Researcher: Which surface of the target does this minibinder cover?

Modeller: It covers several strands and neighbouring loops of Blc, an outer membrane lipoprotein from Methylocystis. The binder's fourth strand pairs with a target strand, and its helix lies alongside. Every structure and binding effect we discuss is predicted by computation, not measured.

Researcher: The target sequence is: MHYRQGFFALMTCMATLASSNSAVAQGVKPIDPSRFYKGVWLEVARRPMWITDGCVVGTTQYTRGAQPNEVRVRDACRKAGPSGAETVLEGVAEILDPGVNRKLEVQYNPLLRVRYDIVDYAKDYSWFIGISSTLDNLFIYTRRPPTKDRLRALVNRARGLGYDTSTLEFPWGPAN

The 66-residue starting binder is: MIRFSAGDYRVEITFREYEENGKRQYEIEVRVYDDNNKELAYIRVRSRSPAELFEEFFKLLFLFVR

A model of the two together, with the target as the first chain:
Amino acid sequence: MHYRQGFFALMTCMATLASSNSAVAQGVKPIDPSRFYKGVWLEVARRPMWITDGCVVGTTQYTRGAQPNEVRVRDACRKAGPSGAETVLEGVAEILDPGVNRKLEVQYNPLLRVRYDIVDYAKDYSWFIGISSTLDNLFIYTRRPPTKDRLRALVNRARGLGYDTSTLEFPWGPAN
Amino acid sequence: MIRFSAGDYRVEITFREYEENGKRQYEIEVRVYDDNNKELAYIRVRSRSPAELFEEFFKLLFLFVR
Repeated sequence: MHYRQGFFALMTCMATLASSNSAVAQGVKPIDPSRFYKGVWLEVARRPMWITDGCVVGTTQYTRGAQPNEVRVRDACRKAGPSGAETVLEGVAEILDPGVNRKLEVQYNPLLRVRYDIVDYAKDYSWFIGISSTLDNLFIYTRRPPTKDRLRALVNRARGLGYDTSTLEFPWGPAN
Repeated sequence: MIRFSAGDYRVEITFREYEENGKRQYEIEVRVYDDNNKELAYIRVRSRSPAELFEEFFKLLFLFVR
């Protein structure tokens, strides 16, 4: 068993690596960019950051750009309440993994590029969970304001994926 | 509008004061362009309070000066 698996695994690995490792090993359905990277997402949970301190009712709006993998991003929020100061920040993003469409790099200015990964999402594109290695952050987005039970379920789902949810803020209202 | 160059970048800053639904609003916009006129950055802040406007504006500017 041992040396048979060793020799076979080496020969199979070389052939398998040549033919299948990049595509088949993932087993994850790709995001449809025409549905996902379009319209408005509500930022219903995030980890705290200085730049978003006091941000409520945060949104990210996606528009497809001129190039196939280009996404225009418009981030907006209100400070200290829904009637407070509006802040808007726009960036141009690239989908880094065309065909899978789960990795986005947003350039907000010449000095600031932020990497985002979509780590989970609803099949009907009603919600997604994302992370940013650049920001060391965890985000939950929905298309519409969630019920408290729905928000709690999404937080539990993020925790089940292995992410620390203990410091999440809820810019559209708490789970409880 | 204030326009100036910073190295290879052109920066435009617009301050506006206007009424919306009977209430005074204040707005600052910043646009940054490269030497090919490609827009590289955009910021907007709106507030009914000038003090709040500039506080939030300077927080966002911090993203551009690093």

What does R44L, in the fourth strand, do?

Modeller: It is predicted to be harmless, and the start remains the running best. Leucine keeps the backbone hydrogen bond and packing with target Val88. It gives up a salt bridge to target Glu86 but removes a positive charge near target Arg74, so the effects may cancel.

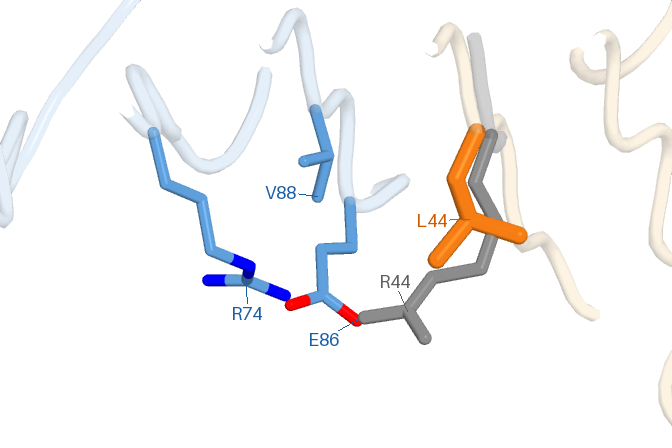
R44L beside target Arg74, Glu86 and Val88, with the old side chain gray, the new one orange and target residues blue. Dashes in these pictures mark polar contacts in a single prediction; only those that persist from model to model count as bonds in the text.

Researcher: What about Y42M and R44Y in that strand, with E56D and L63V in the helix?

Modeller: This mutant greatly underperforms in silico. The original residues contact target Val88, Glu90, Ile51 and Leu112, and form salt bridges with target Glu86 and Lys79. The mutant cannot be placed reliably on the target, and no single edit can be blamed.

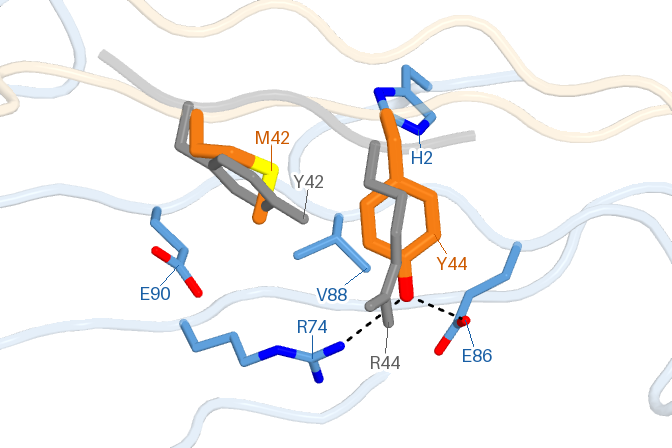
R44Y and Y42M with target Arg74, Glu86, Val88 and Glu90.

Researcher: And L60Y alone, in the helix?

Modeller: Predicted affinity decreases sharply. Binder Leu60 nestles against target Ile51 and Thr87. A larger ring with a polar tip probably fits poorly there, though the mutant's position is too uncertain to show it.

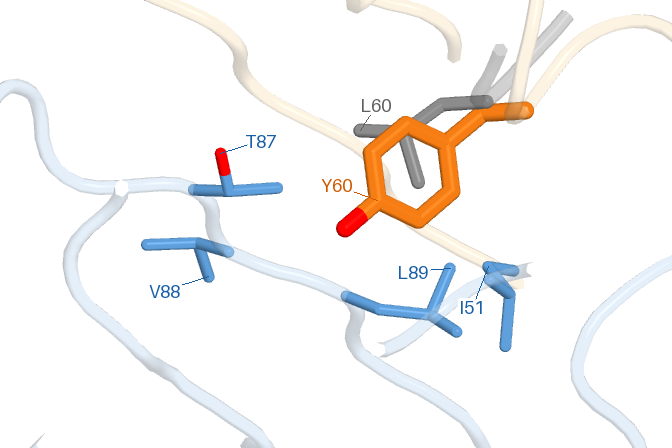
L60Y among target Ile51, Thr87, Val88 and Leu89.

Researcher: How does the neighbouring edit K59I fare?

Modeller: It is predicted to be very harmful. Binder Lys59 lies against target Trp50, near the like charge of target Lys79. Isoleucine removes that charge, yet no dependable complex emerges. Perhaps a short, branched side chain cannot replace lysine's flexible reach along the ring.

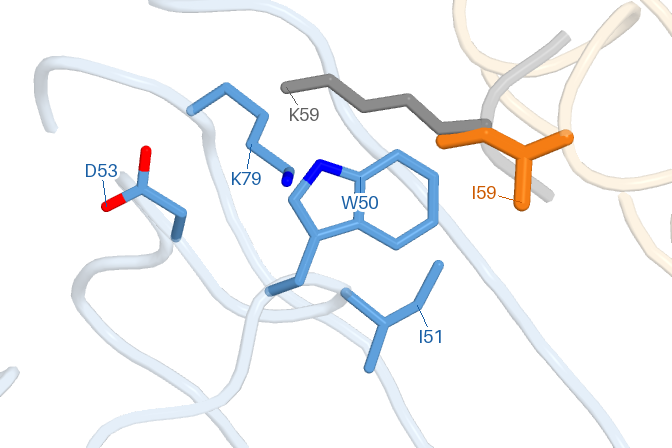
K59I laid onto the earlier design's pose, near target Trp50, Ile51, Asp53 and Lys79.

Researcher: What happens with A41S, in the fourth strand?

Modeller: It outperforms the start in silico and becomes the running best. Alanine rests on target Asn109, whereas serine only grazes target Glu90, Tyr108 and Asn109. Elsewhere, binder Val32 meets target Pro110, binder Lys38 forms a salt bridge with target Glu70, and binder Arg48 hydrogen-bonds to the backbone of target Pro82. The benefit may come from the binder settling differently.

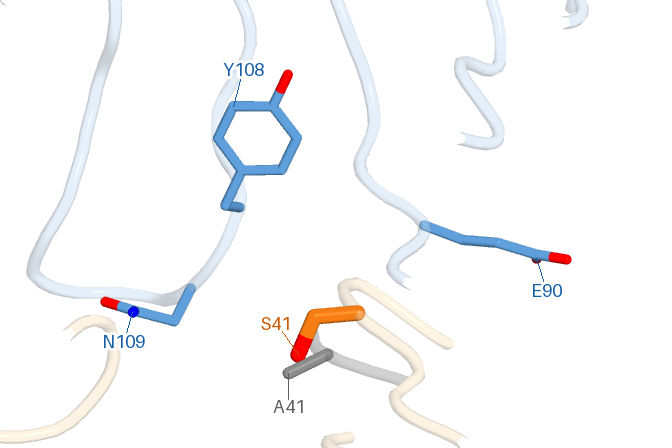
A41S with target Glu90, Tyr108 and Asn109.

Researcher: With A41S carried forward, what does S47Y do in the same strand?

Modeller: Predicted affinity decreases steeply. Binder Ser47 sits against target Ala85, in a loop where tyrosine may lack room. The mutant has no trustworthy placement to confirm that.

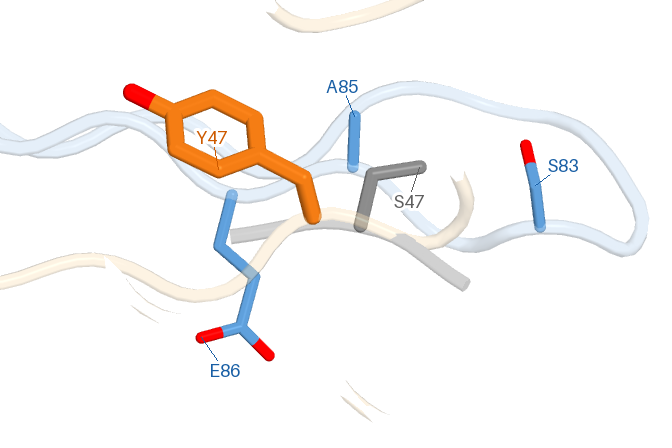
S47Y overlaid on the earlier design's pose, beside target Ser83, Ala85 and Glu86.

Researcher: And the strand edits L40F, R44E and R46S, plus F58Y in the helix?

Modeller: Together they are predicted to be very harmful. Beforehand, binder Arg44 and Arg46 pair through their backbones with target Val88 and Glu86, while binder Leu40 and Phe58 make little or no contact. The new arrangement is unresolved, but losing positive charge and adding an acid near target Glu86 could be unfavorable.

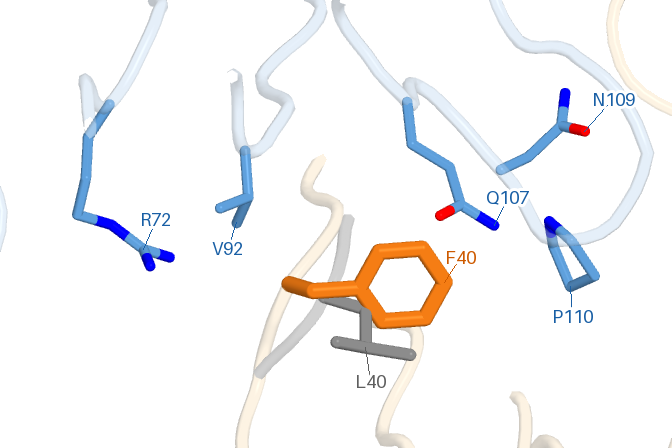
L40F with target Arg72, Val92, Gln107, Asn109 and Pro110.

Researcher: How about Y42L and I43L in the strand, with E52A and L63F in the helix?

Modeller: Predicted affinity is about unchanged, so none is kept. Binder Leu42 retains the backbone bond to target Glu90 but loses tyrosine's contact with target Val88, and binder Leu43 still meets target Leu89. Binder Ala52 loses a hydrogen bond to target Ser83, while binder Phe63 keeps target Ile51 and trades target Leu112 for Trp50. Gains and losses, here and elsewhere, seem to balance.

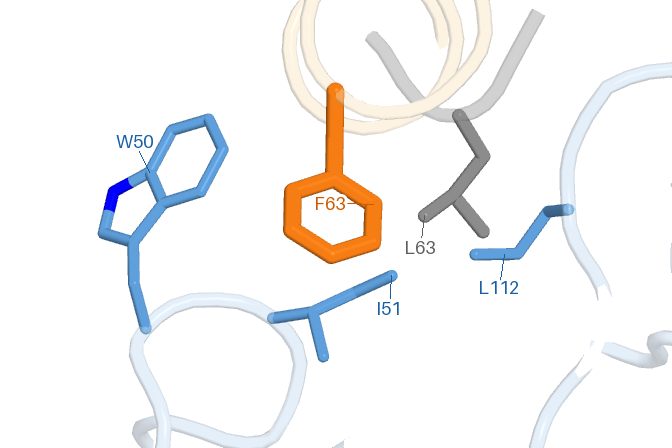
L63F with target Trp50, Ile51 and Leu112, the old binder laid onto the new pose.

Researcher: What does Y9W do in the second strand?

Modeller: It is predicted to be harmless, and the running best stands. Tryptophan keeps tyrosine's contact with target Pro110 and reaches target Leu111. Binder Ser41 gains a hydrogen bond to target Tyr108, but binder Val32 leaves target Pro110. Either aromatic ring appears adequate.

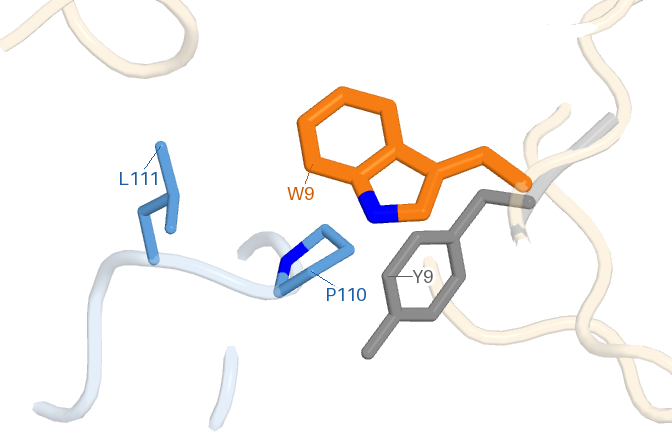
Y9W beside target Pro110 and Leu111.

Researcher: And E39Q, in the loop before the fourth strand?

Modeller: Predicted affinity increases, making this mutant the running best. Binder Glu39 has a salt bridge and a backbone hydrogen bond with target Arg72, but sits near the negative target Glu90. Glutamine merely brushes target Glu90 and Val92. Relief from repulsion plausibly outweighs the lost bonds.

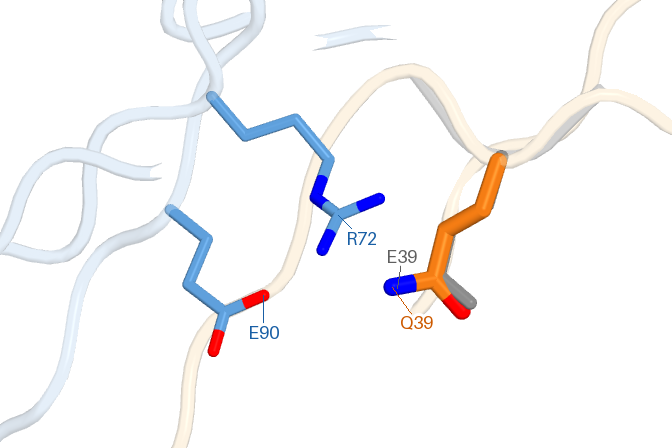
E39Q with target Arg72 and Glu90.

Researcher: On top of A41S and E39Q, what comes of A6I in the first strand?

Modeller: It performs about equally in silico and is not retained. Neither side chain has lasting contact with the target, which probably explains the indifference.

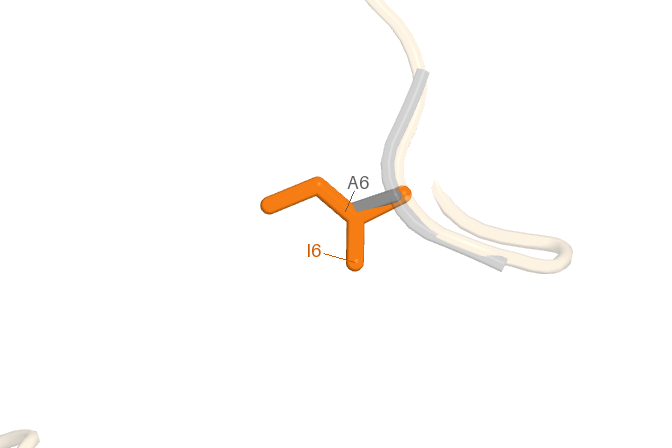
A6I, with no target residue close enough to draw.

Researcher: What about I43K and S47D in the fourth strand, with K59E and L63A in the helix?

Modeller: This mutant underperforms badly in silico. The replaced residues touch target Leu89, Ala85, Trp50, Ile51 and Leu112, all nonpolar. Adding charges and trimming a leucine likely suits that surface poorly, although no reliable complex shows the new contacts.

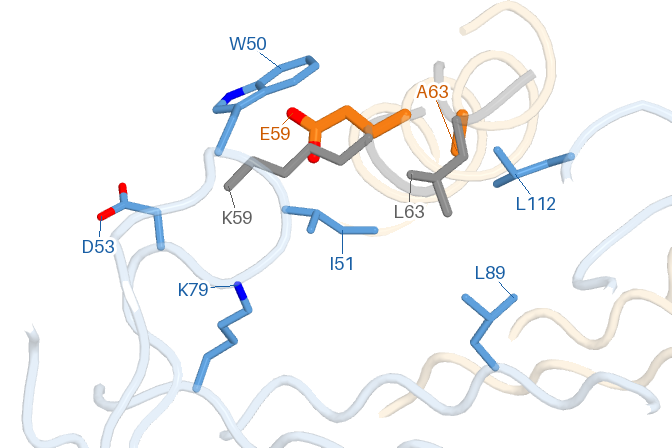
K59E and L63A laid onto the earlier design's pose, near target Trp50, Ile51, Lys79 and Leu112.

Researcher: And V45L in the strand, R48I in the following loop, and L60H and L63Y in the helix?

Modeller: Predicted affinity decreases greatly. Binder Leu45 still meets target Thr87, but binder His60 loses that contact, and binder Ile48 loses the backbone bond to target Ser83. Binder Arg46 also stops pairing with target Glu86. Binder Tyr63 exchanges target Leu112 for Trp50 and Leu135, apparently too little to offset the frayed strand pairing.

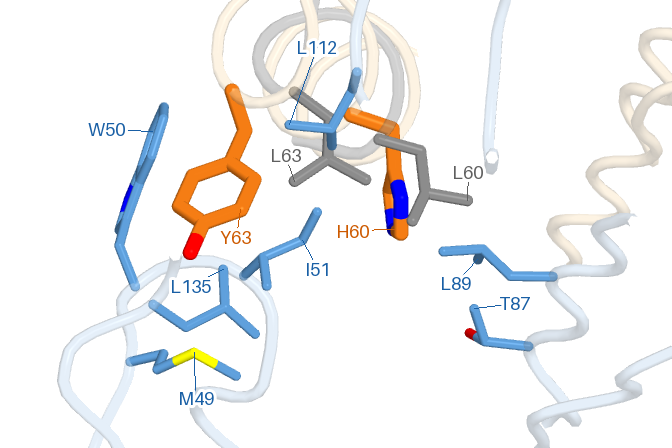
L63Y and L60H among target Trp50, Ile51, Thr87, Leu89, Leu112 and Leu135.

Researcher: How does Y42L do alongside the helix edits K59E, L60V and F64L?

Modeller: The set is predicted to be strongly harmful. Binder Leu42 keeps its backbone bond to target Glu90, but binder Glu59 loses target Trp50. The smaller binder Val60 and Leu64 scarcely reach target Thr87 and Asn109, respectively. A loosened helix is the likely cause.

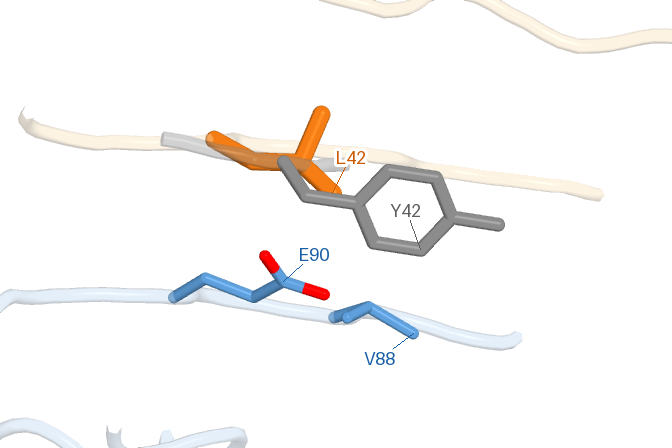
Y42L with target Val88 and Glu90.

Researcher: What about L40R and Y42L in the strand, with L63F and F64A in the helix?

Modeller: They are predicted to be helpful, and all enter the running best. Where leucine hardly engages, binder Arg40 forms a salt bridge with target Glu70 and leans on target Val92. Binder Leu42 stays paired with target Glu90. Binder Phe63 keeps target Ile51 and Leu112 and adds target Leu89 and Leu135, while binder Ala64 replaces packing against target Asn109 with a backbone hydrogen bond.

The new charge pair and fuller hydrophobic contact may outweigh some lost contact with target Ser83. No edit is isolated, however, and Y42L and L63F also appear in an earlier, neutral mutant.

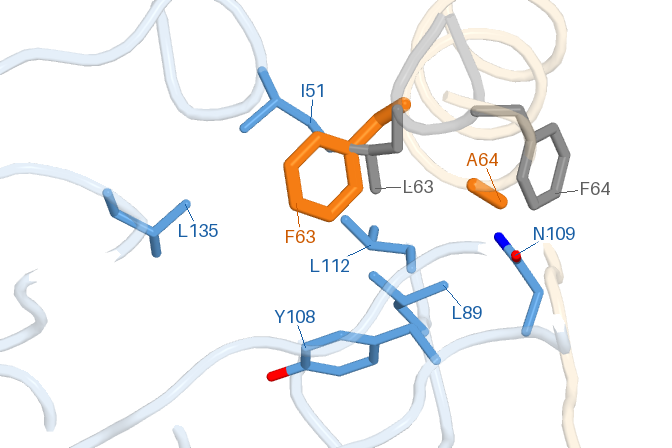
L63F and F64A with target Ile51, Leu89, Tyr108, Asn109, Leu112 and Leu135.

Researcher: And R66Q, at the binder's C terminus?

Modeller: Predicted affinity holds about level, so arginine stays. Arginine skims target Leu112 and glutamine skims target Leu111, suggesting a peripheral position.

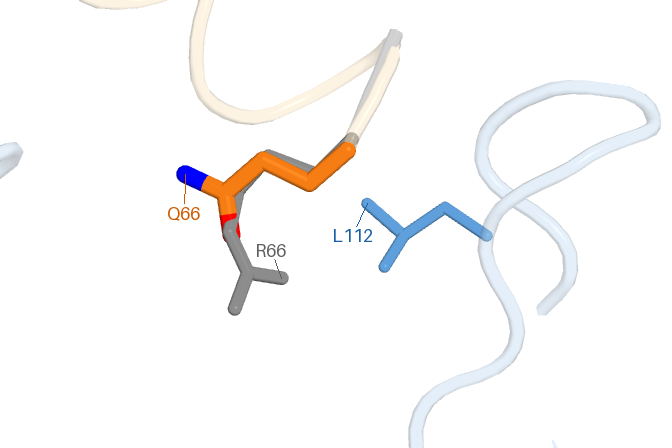
R66Q near target Leu112.

Researcher: Which design is best overall?

Modeller: The one carrying E39Q, L40R, A41S, Y42L, L63F and F64A. It far outperforms the start in silico, with a confidently predicted interface.

Its sequence is: MIRFSAGDYRVEITFREYEENGKRQYEIEVRVYDDNNKQRSLIRVRSRSPAELFEEFFKLLFFAVR

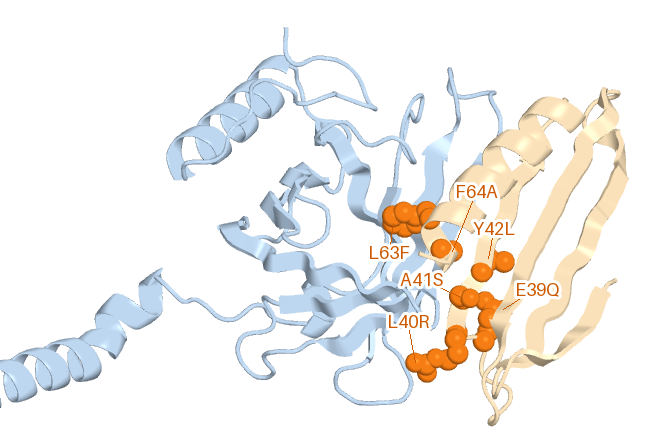
The final complex, with the target pale blue, the binder pale orange and side chains that differ from the start as orange spheres.

Researcher: So what does this target want from a binder?

Modeller: The predictions favor a strand whose positions 42, 44 and 46 pair by backbone with target Glu90, Val88 and Glu86, with leucine tolerated at 42 or 44. They favor neutral glutamine at binder position 39, serine at 41 and a small residue at 47. Tyrosine or tryptophan at binder position 9 covers target Pro110.

On the helix, they favor binder Lys59 against target Trp50, binder Leu60 against target Ile51 and Thr87, and a sizeable hydrophobic residue at 63. Binder Arg40 facing target Glu70 is supported as a package with binder Leu42, Phe63 and Ala64.

They disfavor tyrosine at binder positions 47 and 60, and isoleucine at 59. Less certainly, since the evidence comes from combined edits, they argue against acids at 44 or 59, charges at 43 or 47, and smaller side chains at 60 or 63.